# Editing a minibinder against an Actinomycetes transcriptional regulator

The target is a transcriptional regulator from Actinomycetes.

Target sequence: MPAALSELAGPKHSPVRLPLHLAWSGLTTFDLDQPRLRMSYYRIVLAEAQHDDLVQYLNRGLLISLWPTLRTLISRDVREVWERSFDELAHSAQAAA

Starting binder: GYEEMKREYERLEKEYLRVDKEAKRLGVDPDLVYLAAYLYFSLFMQVGYFQEFDDEEDKREVERHFFKQAAKLKRVLEELKRLIREAQ

This is the structural model for those sequences.
């Protein structure tokens, strides 16, 4: 886990290519300017990634803004780790409720 | 539950696809078109992953969030329909 969400400096826009260990389904390029692909990309990275991948592929602002929906698409174990670690995400979930 | 979510999703799918096509053709309010797309695909994914939850409290929370977003999508689609009528 990163020490702070500010370490998440991943891309916000444009096509992004995920490495094969994260993109097993065959789709490797995600246009983050398309809502469906942005959401799918974030769900994949949250579900599959290791620490180095998190910092490289996630962006702080996008993670916070997408979190109310993303938290409904990932396992409870993953959701609880992230929300316990970062108040910004716990607050984002509460504000959307 | 799942059946209610799926029914609502399927109803909104027909409306979304029609409105999205017309709004893009007429060039109306691209920001609102983007918001509608975000809400619609959020619902799509929530229905698709709903049965993978085994905790009833998690399922209730997902369902609550789904219908809140569905209501918002309905409002966004109604606004887009108004703009489409004004553009024609």
């Amino acid at each position: 886990m990163p020490a702070a969400l500010s370490e998440l400096a991943g891309p916000k826009h444009s096509p992004v290519r995920l490495p094969l260990h994260l993109a097993w389904s065959g789709l490797t390029t995600f246009d983050l300017d398309q809502p469906r692909l942005r959401m799918s990309y974030y769900r994949i990275v949250l579900a599959e990634a290791q620490h180095d991948d998190l910092v490289q592929y996630l962006n702080r602002g996008l993670l916070i803004s997408l979190w109310p929906t993303l938290r409904t698409l990932i396992s409870r174990d993953v959701r609880e780790v992230w929300e316990r670690s970062f108040d910004e995400l716990a607050h984002s979930a509460q504000a959307a409720a | 539950g799942y059946e209610e979510m799926k029914r609502e999703y399927e109803r909104l799918e027909k409306e979304y696809l029609r409105v999205d096509k017309e709004a893009k053709r007429l060039g109306v309010d691209p920001d609102l078109v983007y918001l509608a797309a975000y809400l619609y695909f959020s619902l799509f994914m929530q229905v698709g992953y709903f049965q993978e939850f085994d905790d009833e409290e998690d399922k209730r929370e997902v369902e609550r969030h789904f219908f809140k977003q569905a209501a918002k999508l309905k409002r966004v689609l109604e606004e887009l329909k108004r703009l489409i009528r004004e553009a024609q």

All structures here are computer models, and every effect on binding is predicted from them, not measured.

## Step 1: Y34->H

Binder Y34, on helix 2, rests against target P35 and hydrogen-bonds to target R38. With histidine here, the modelled interface deteriorates sharply, and the starting design remains the baseline. No reliable binding pose emerges, perhaps because the shorter side chain cannot reach both partners.

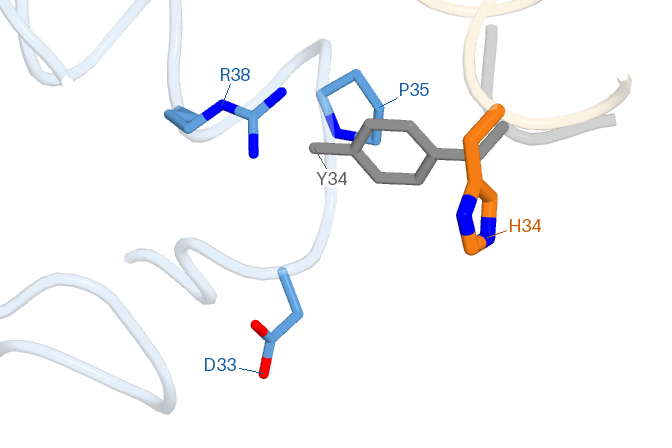
Y34->H, with the old side chain in gray, the new one in orange and target D33, P35 and R38 in blue. These views use one predicted model apiece and draw its polar contacts as dashes; the text counts only contacts that most of the models share.

## Step 2: F41->W

Further along helix 2, binder F41 lies against target R36. Tryptophan is computed to be favorable and joins the baseline. It touches the same arginine, so the gain may come from a broader ring covering more of that long, charged side chain.

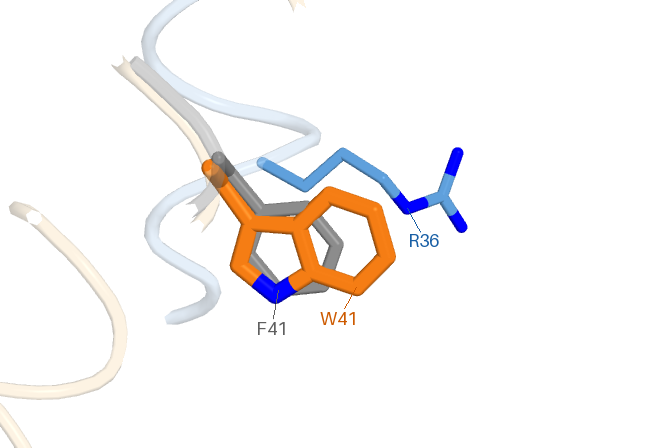
F41->W beside target R36.

## Step 3: F53->V

Binder F53 sits in a loop and contacts target T72. Valine leaves the modelled interface about as good as before and is not kept. It has no consistent target contact, and binder Y49 loses target R43, but binder M45 and Q46 gain packing that may compensate.

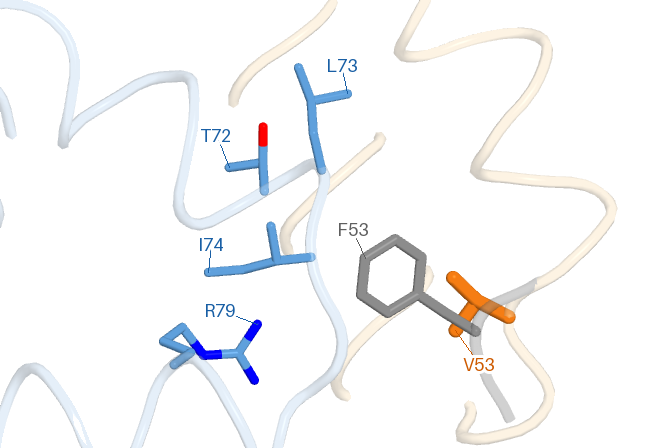
F53->V near target T72, L73, I74 and R79.

## Step 4: M45->T

From helix 2, binder M45 reaches target M39 and L73. Threonine is computed to be strongly unfavorable, so the baseline stands. The variant has no dependable pose, suggesting that a short, polar side chain cannot cover this hydrophobic patch.

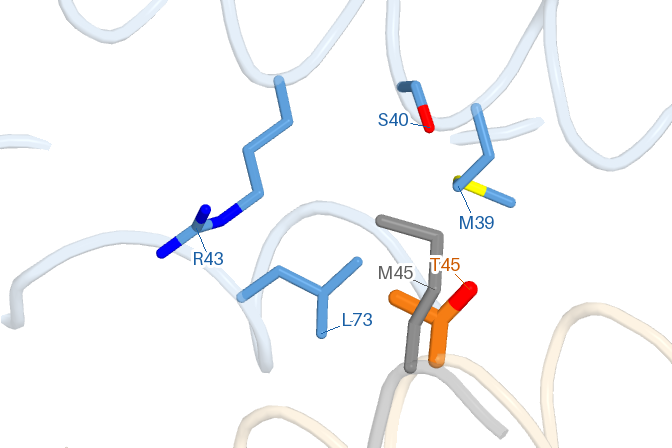
M45->T with target M39, S40, R43 and L73.

## Step 5: Y49->F

Binder Y49, on helix 2, both leans on target R43 and hydrogen-bonds to it. Removing its hydroxyl is computed to be neutral, and tyrosine stays. Phenylalanine loses the bond but keeps the packing, which implies that the bond adds little.

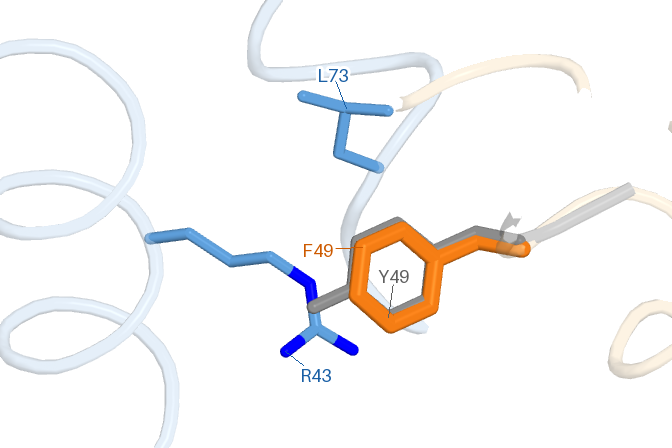
Y49->F next to target R43 and L73.

## Step 6: Q46->F

Binder Q46 forms a hydrogen bond from helix 2 to target T72. The modelled interface deteriorates badly with phenylalanine, and the edit is dropped. No convincing complex results, plausibly because the ring cannot replace the amide's hydrogen bond.

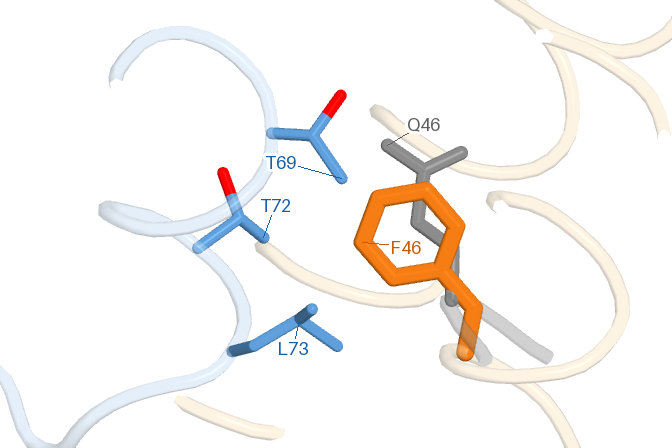
Q46->F with target T69, T72 and L73.

## Step 7: D58->L

On helix 3, binder D58 makes salt bridges with target R76 and R79. Leucine is computed to be highly unfavorable, leaving the baseline as it is. The binder can no longer be placed with confidence. Leucine resembles aspartate in shape, so the missing negative charge is the likely cause.

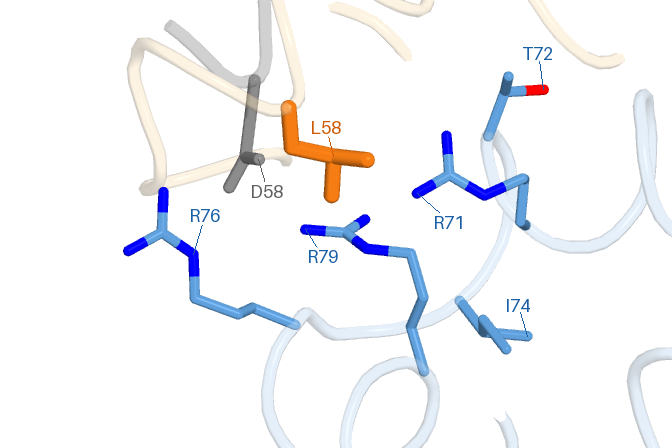
D58->L laid onto the baseline pose, near target R71, R76 and R79.

## Step 8: Q46->L

Leucine replaces binder Q46, the hydrogen-bond partner of target T72, with a nonpolar side chain of similar size. The modelled interface deteriorates severely, and glutamine is retained. The pose is uncertain even without an aromatic ring to accommodate, which points to lost hydrogen bonding more than crowding.

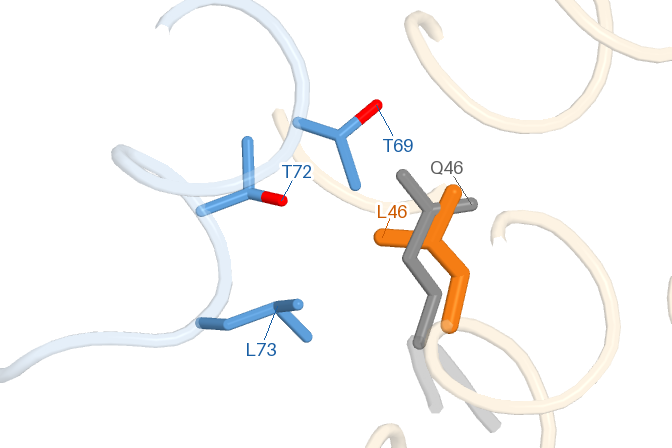
Q46->L beside target T69, T72 and L73.

## Step 9: Q46->S

Serine offers a small polar group where binder Q46 bonds to target T72. It is computed to be very unfavorable and is discarded. No trustworthy pose is found. Polarity alone seems insufficient, since the bond probably also depends on glutamine's reach.

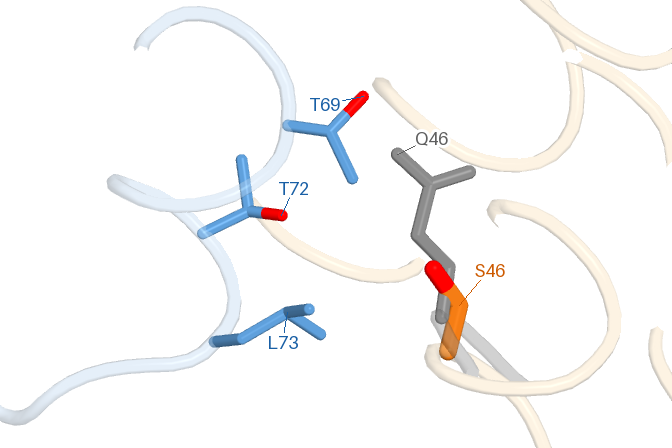
Q46->S near target T69, T72 and L73.

## Step 10: F53->R

This edit puts a positive charge in the binder loop, where F53 touches target T72. The computed effect is negligible, so the baseline is unchanged. Arginine keeps that contact and hydrogen-bonds to the backbone of target T72 and I74. These gains may be cancelled by repulsion from target R79 and the loss of binder D58's salt bridge to target R76.

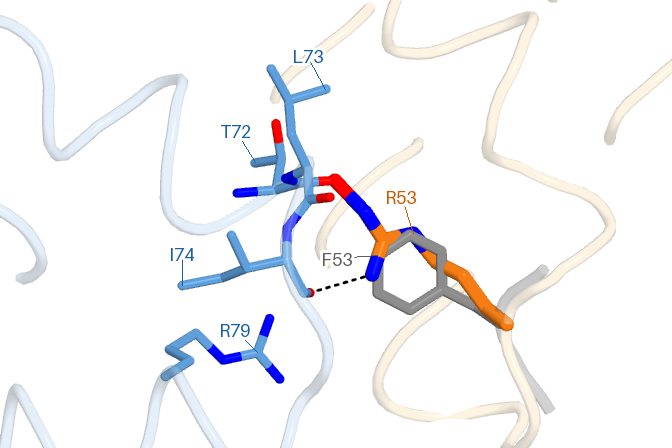
F53->R with target T72, L73, I74 and R79.

## Step 11: Y38->T

Binder Y38, on helix 2, lies against target M39 and L66 and hydrogen-bonds to target T69. With threonine, the modelled interface neither improves nor deteriorates, and the edit is set aside. The new residue only grazes target P35 and R38, while binder H65 gains packing against target T69. The contacts do not explain why losing so much costs so little.

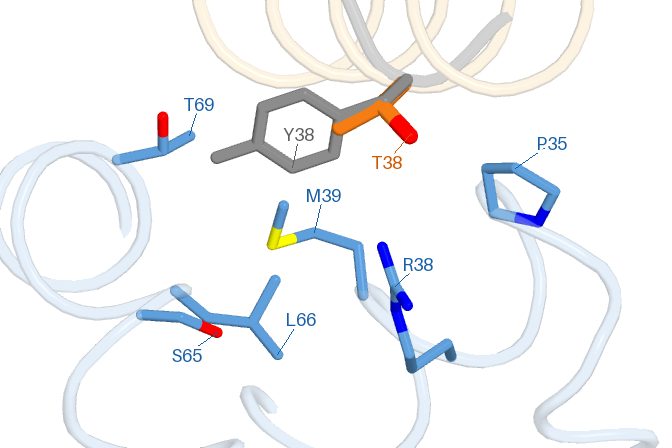
Y38->T among target P35, R38, M39, L66 and T69.

## Step 12: M45->F

Phenylalanine takes the place of binder M45, which contacts target M39 and L73. The modelled interface improves greatly, and F45 is carried forward. The ring keeps both contacts and adds target R36 and S40, while binder S42 now touches and hydrogen-bonds to target T69. A large, rigid hydrophobic group probably fills this surface more completely.

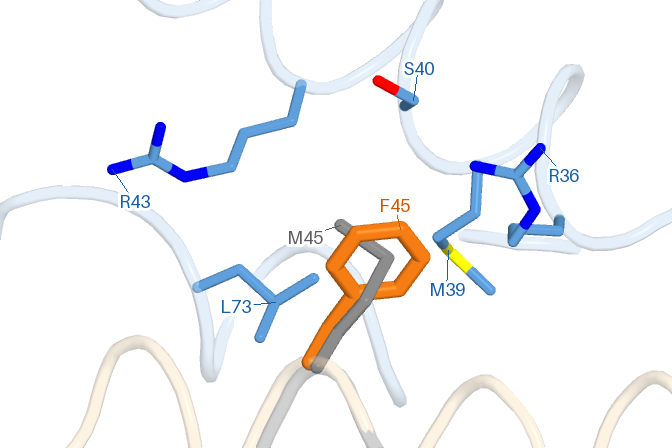
M45->F with target R36, M39, S40, R43 and L73.

## Step 13: D58->M

Binder D58, paired with target R76 and R79, becomes a longer, flexible methionine. This is computed to be strongly unfavorable, so aspartate remains. As with leucine, there is no credible pose, consistent with the arginines needing an acidic partner.

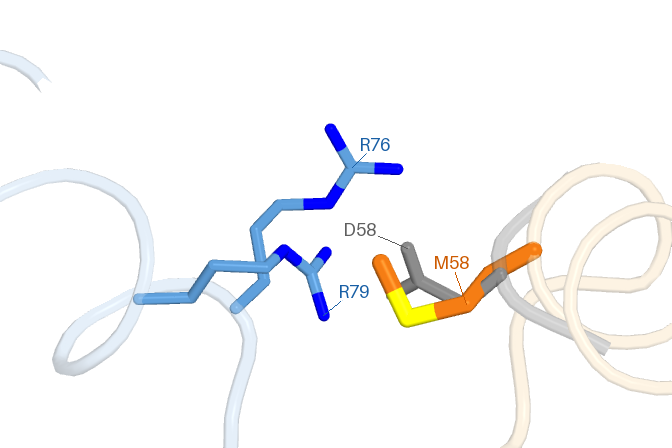
D58->M laid onto the baseline pose, beside target R76 and R79.

## Step 14: H65->V

Binder H65, on helix 3, contacts target P68 and T72 and hydrogen-bonds to the proline's backbone. The modelled interface improves with valine, giving a new baseline. Valine keeps only the contact with target T72, but binder E57 gains a salt bridge to target R76, and binder K68 settles against target A96. The smaller side chain may let the helix sit more comfortably.

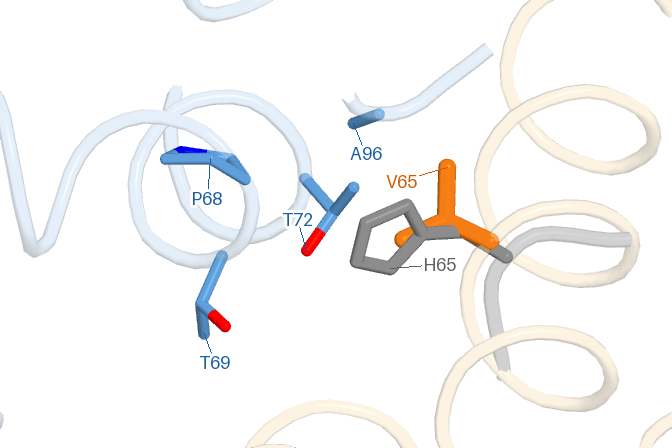
H65->V near target P68, T69, T72 and A96.

## Step 15: S42->Q

Binder S42, on helix 2, touches target T69 and shares a hydrogen bond with it. On lengthening it to glutamine, the modelled interface deteriorates steeply, so serine stays. Both interactions survive, yet binder Y38 loses its packing against target T69, and the contacts just gained by binder E57 and K68 disappear. The extra bulk may wedge the surfaces apart.

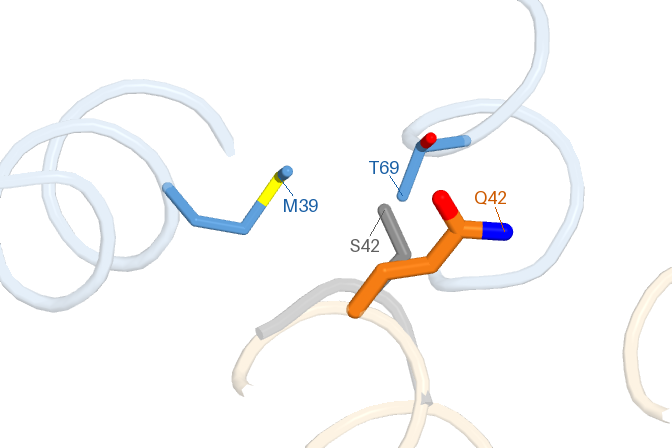
S42->Q beside target M39 and T69.

## Step 16: F45->Q

Binder F45 spans target R36, M39, S40 and L73. Glutamine is computed to be unfavorable and is not adopted. It hydrogen-bonds to target S40 but packs only against L73, and binder E52 loses its salt bridge to target R43. A polar bond apparently cannot make up for the ring's broad hydrophobic coverage.

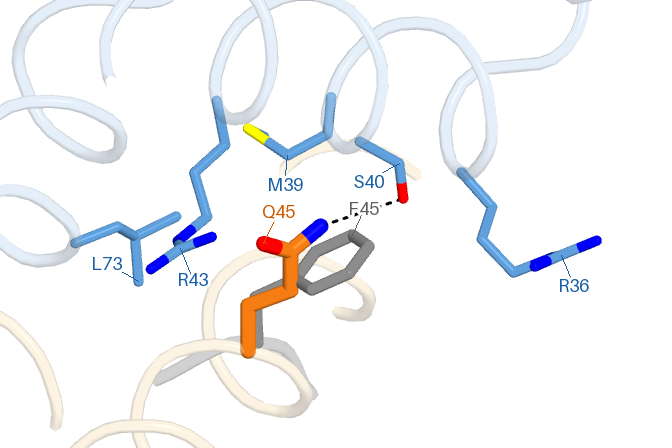
F45->Q among target R36, M39, S40, R43 and L73.

## Step 17: A37->E

Binder A37 presents its methyl group from helix 2 to target P35. With glutamate, the modelled interface deteriorates, and the baseline keeps alanine. The new residue still touches the proline, but binder Y34 no longer does, and other contacts shift. A long, charged side chain probably fits poorly against this nonpolar ring.

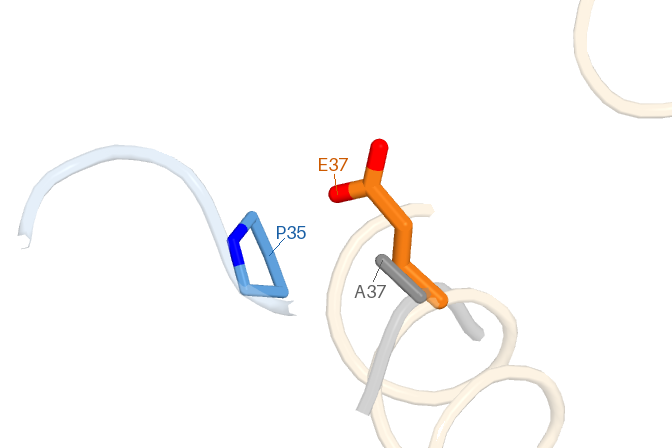
A37->E next to target P35.

## Step 18: R64->F

Binder R64, on helix 3, contacts target A97 and lies close to the like charge of target R71. Phenylalanine makes no appreciable computed difference and is not kept. It merely brushes target A97, and binder K68 loses its packing against target A96. Any relief from repulsion may be offset by the looser fit.

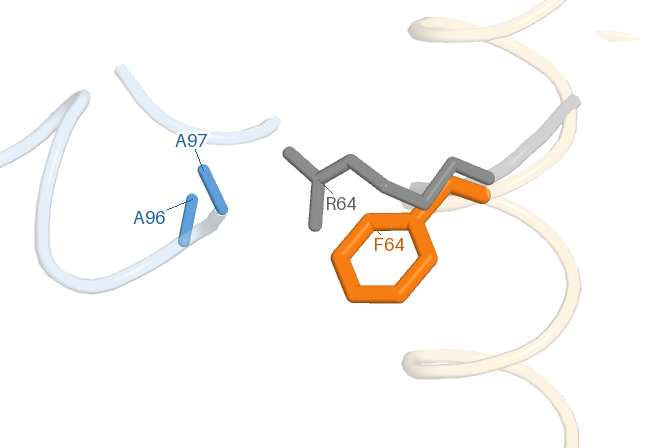
R64->F near target A96 and A97.

## Step 19: F53->L

Leucine replaces the ring of binder F53, the loop residue resting on target T72. The modelled interface holds level, and the baseline stands. Leucine finds no lasting contact, while binder Y49 moves from target R43 to T72, L73 and the backbone of I74, and binder E52 loses its salt bridge. The tyrosine may be filling in for the missing ring.

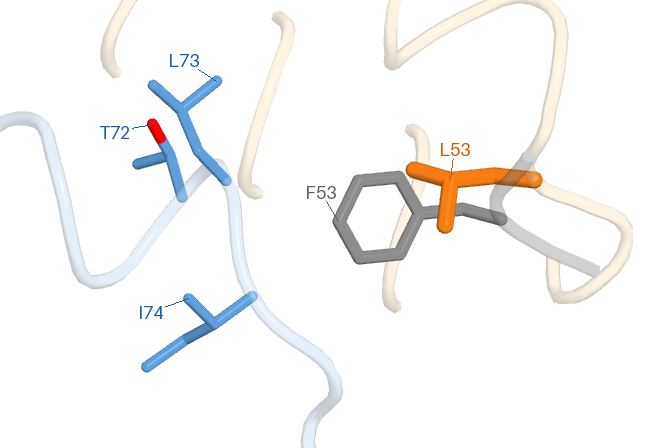
F53->L with target T72, L73 and I74.

## The resulting design: F41->W/M45->F/H65->V

The best design in the series carries F41->W/M45->F/H65->V, and its interface is computed to be far more favorable than that of the starting binder.

Final binder: GYEEMKREYERLEKEYLRVDKEAKRLGVDPDLVYLAAYLYWSLFFQVGYFQEFDDEEDKREVERVFFKQAAKLKRVLEELKRLIREAQ

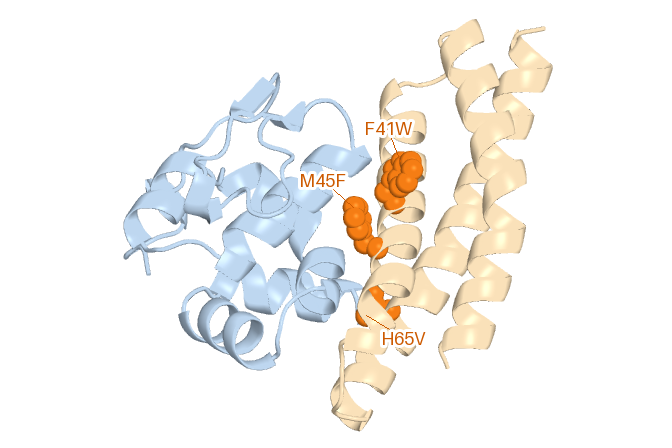
The final complex, with the target in pale blue, the binder in pale orange and the side chains of F41->W/M45->F/H65->V as orange spheres.

## What this target wants from a binder

The predictions favor large aromatic side chains on binder helix 2: above all F45, over target M39 and L73, and also W41 against target R36. They favor keeping binder Y34 at target P35 and R38, the amide of binder Q46 at target T72, and the negative charge of binder D58 beside target R76 and R79. Small side chains are preferred at binder positions 37, 42 and 65, where alanine, serine and valine each outperform the larger alternative. Binder positions 38, 49, 53 and 64 tolerate the edits tried, without computed gain.

On the binder, the models argue against polar residues at 45, uncharged hydrophobic ones at 58, histidine at 34, long side chains at 37 or 42, and giving up the glutamine at 46.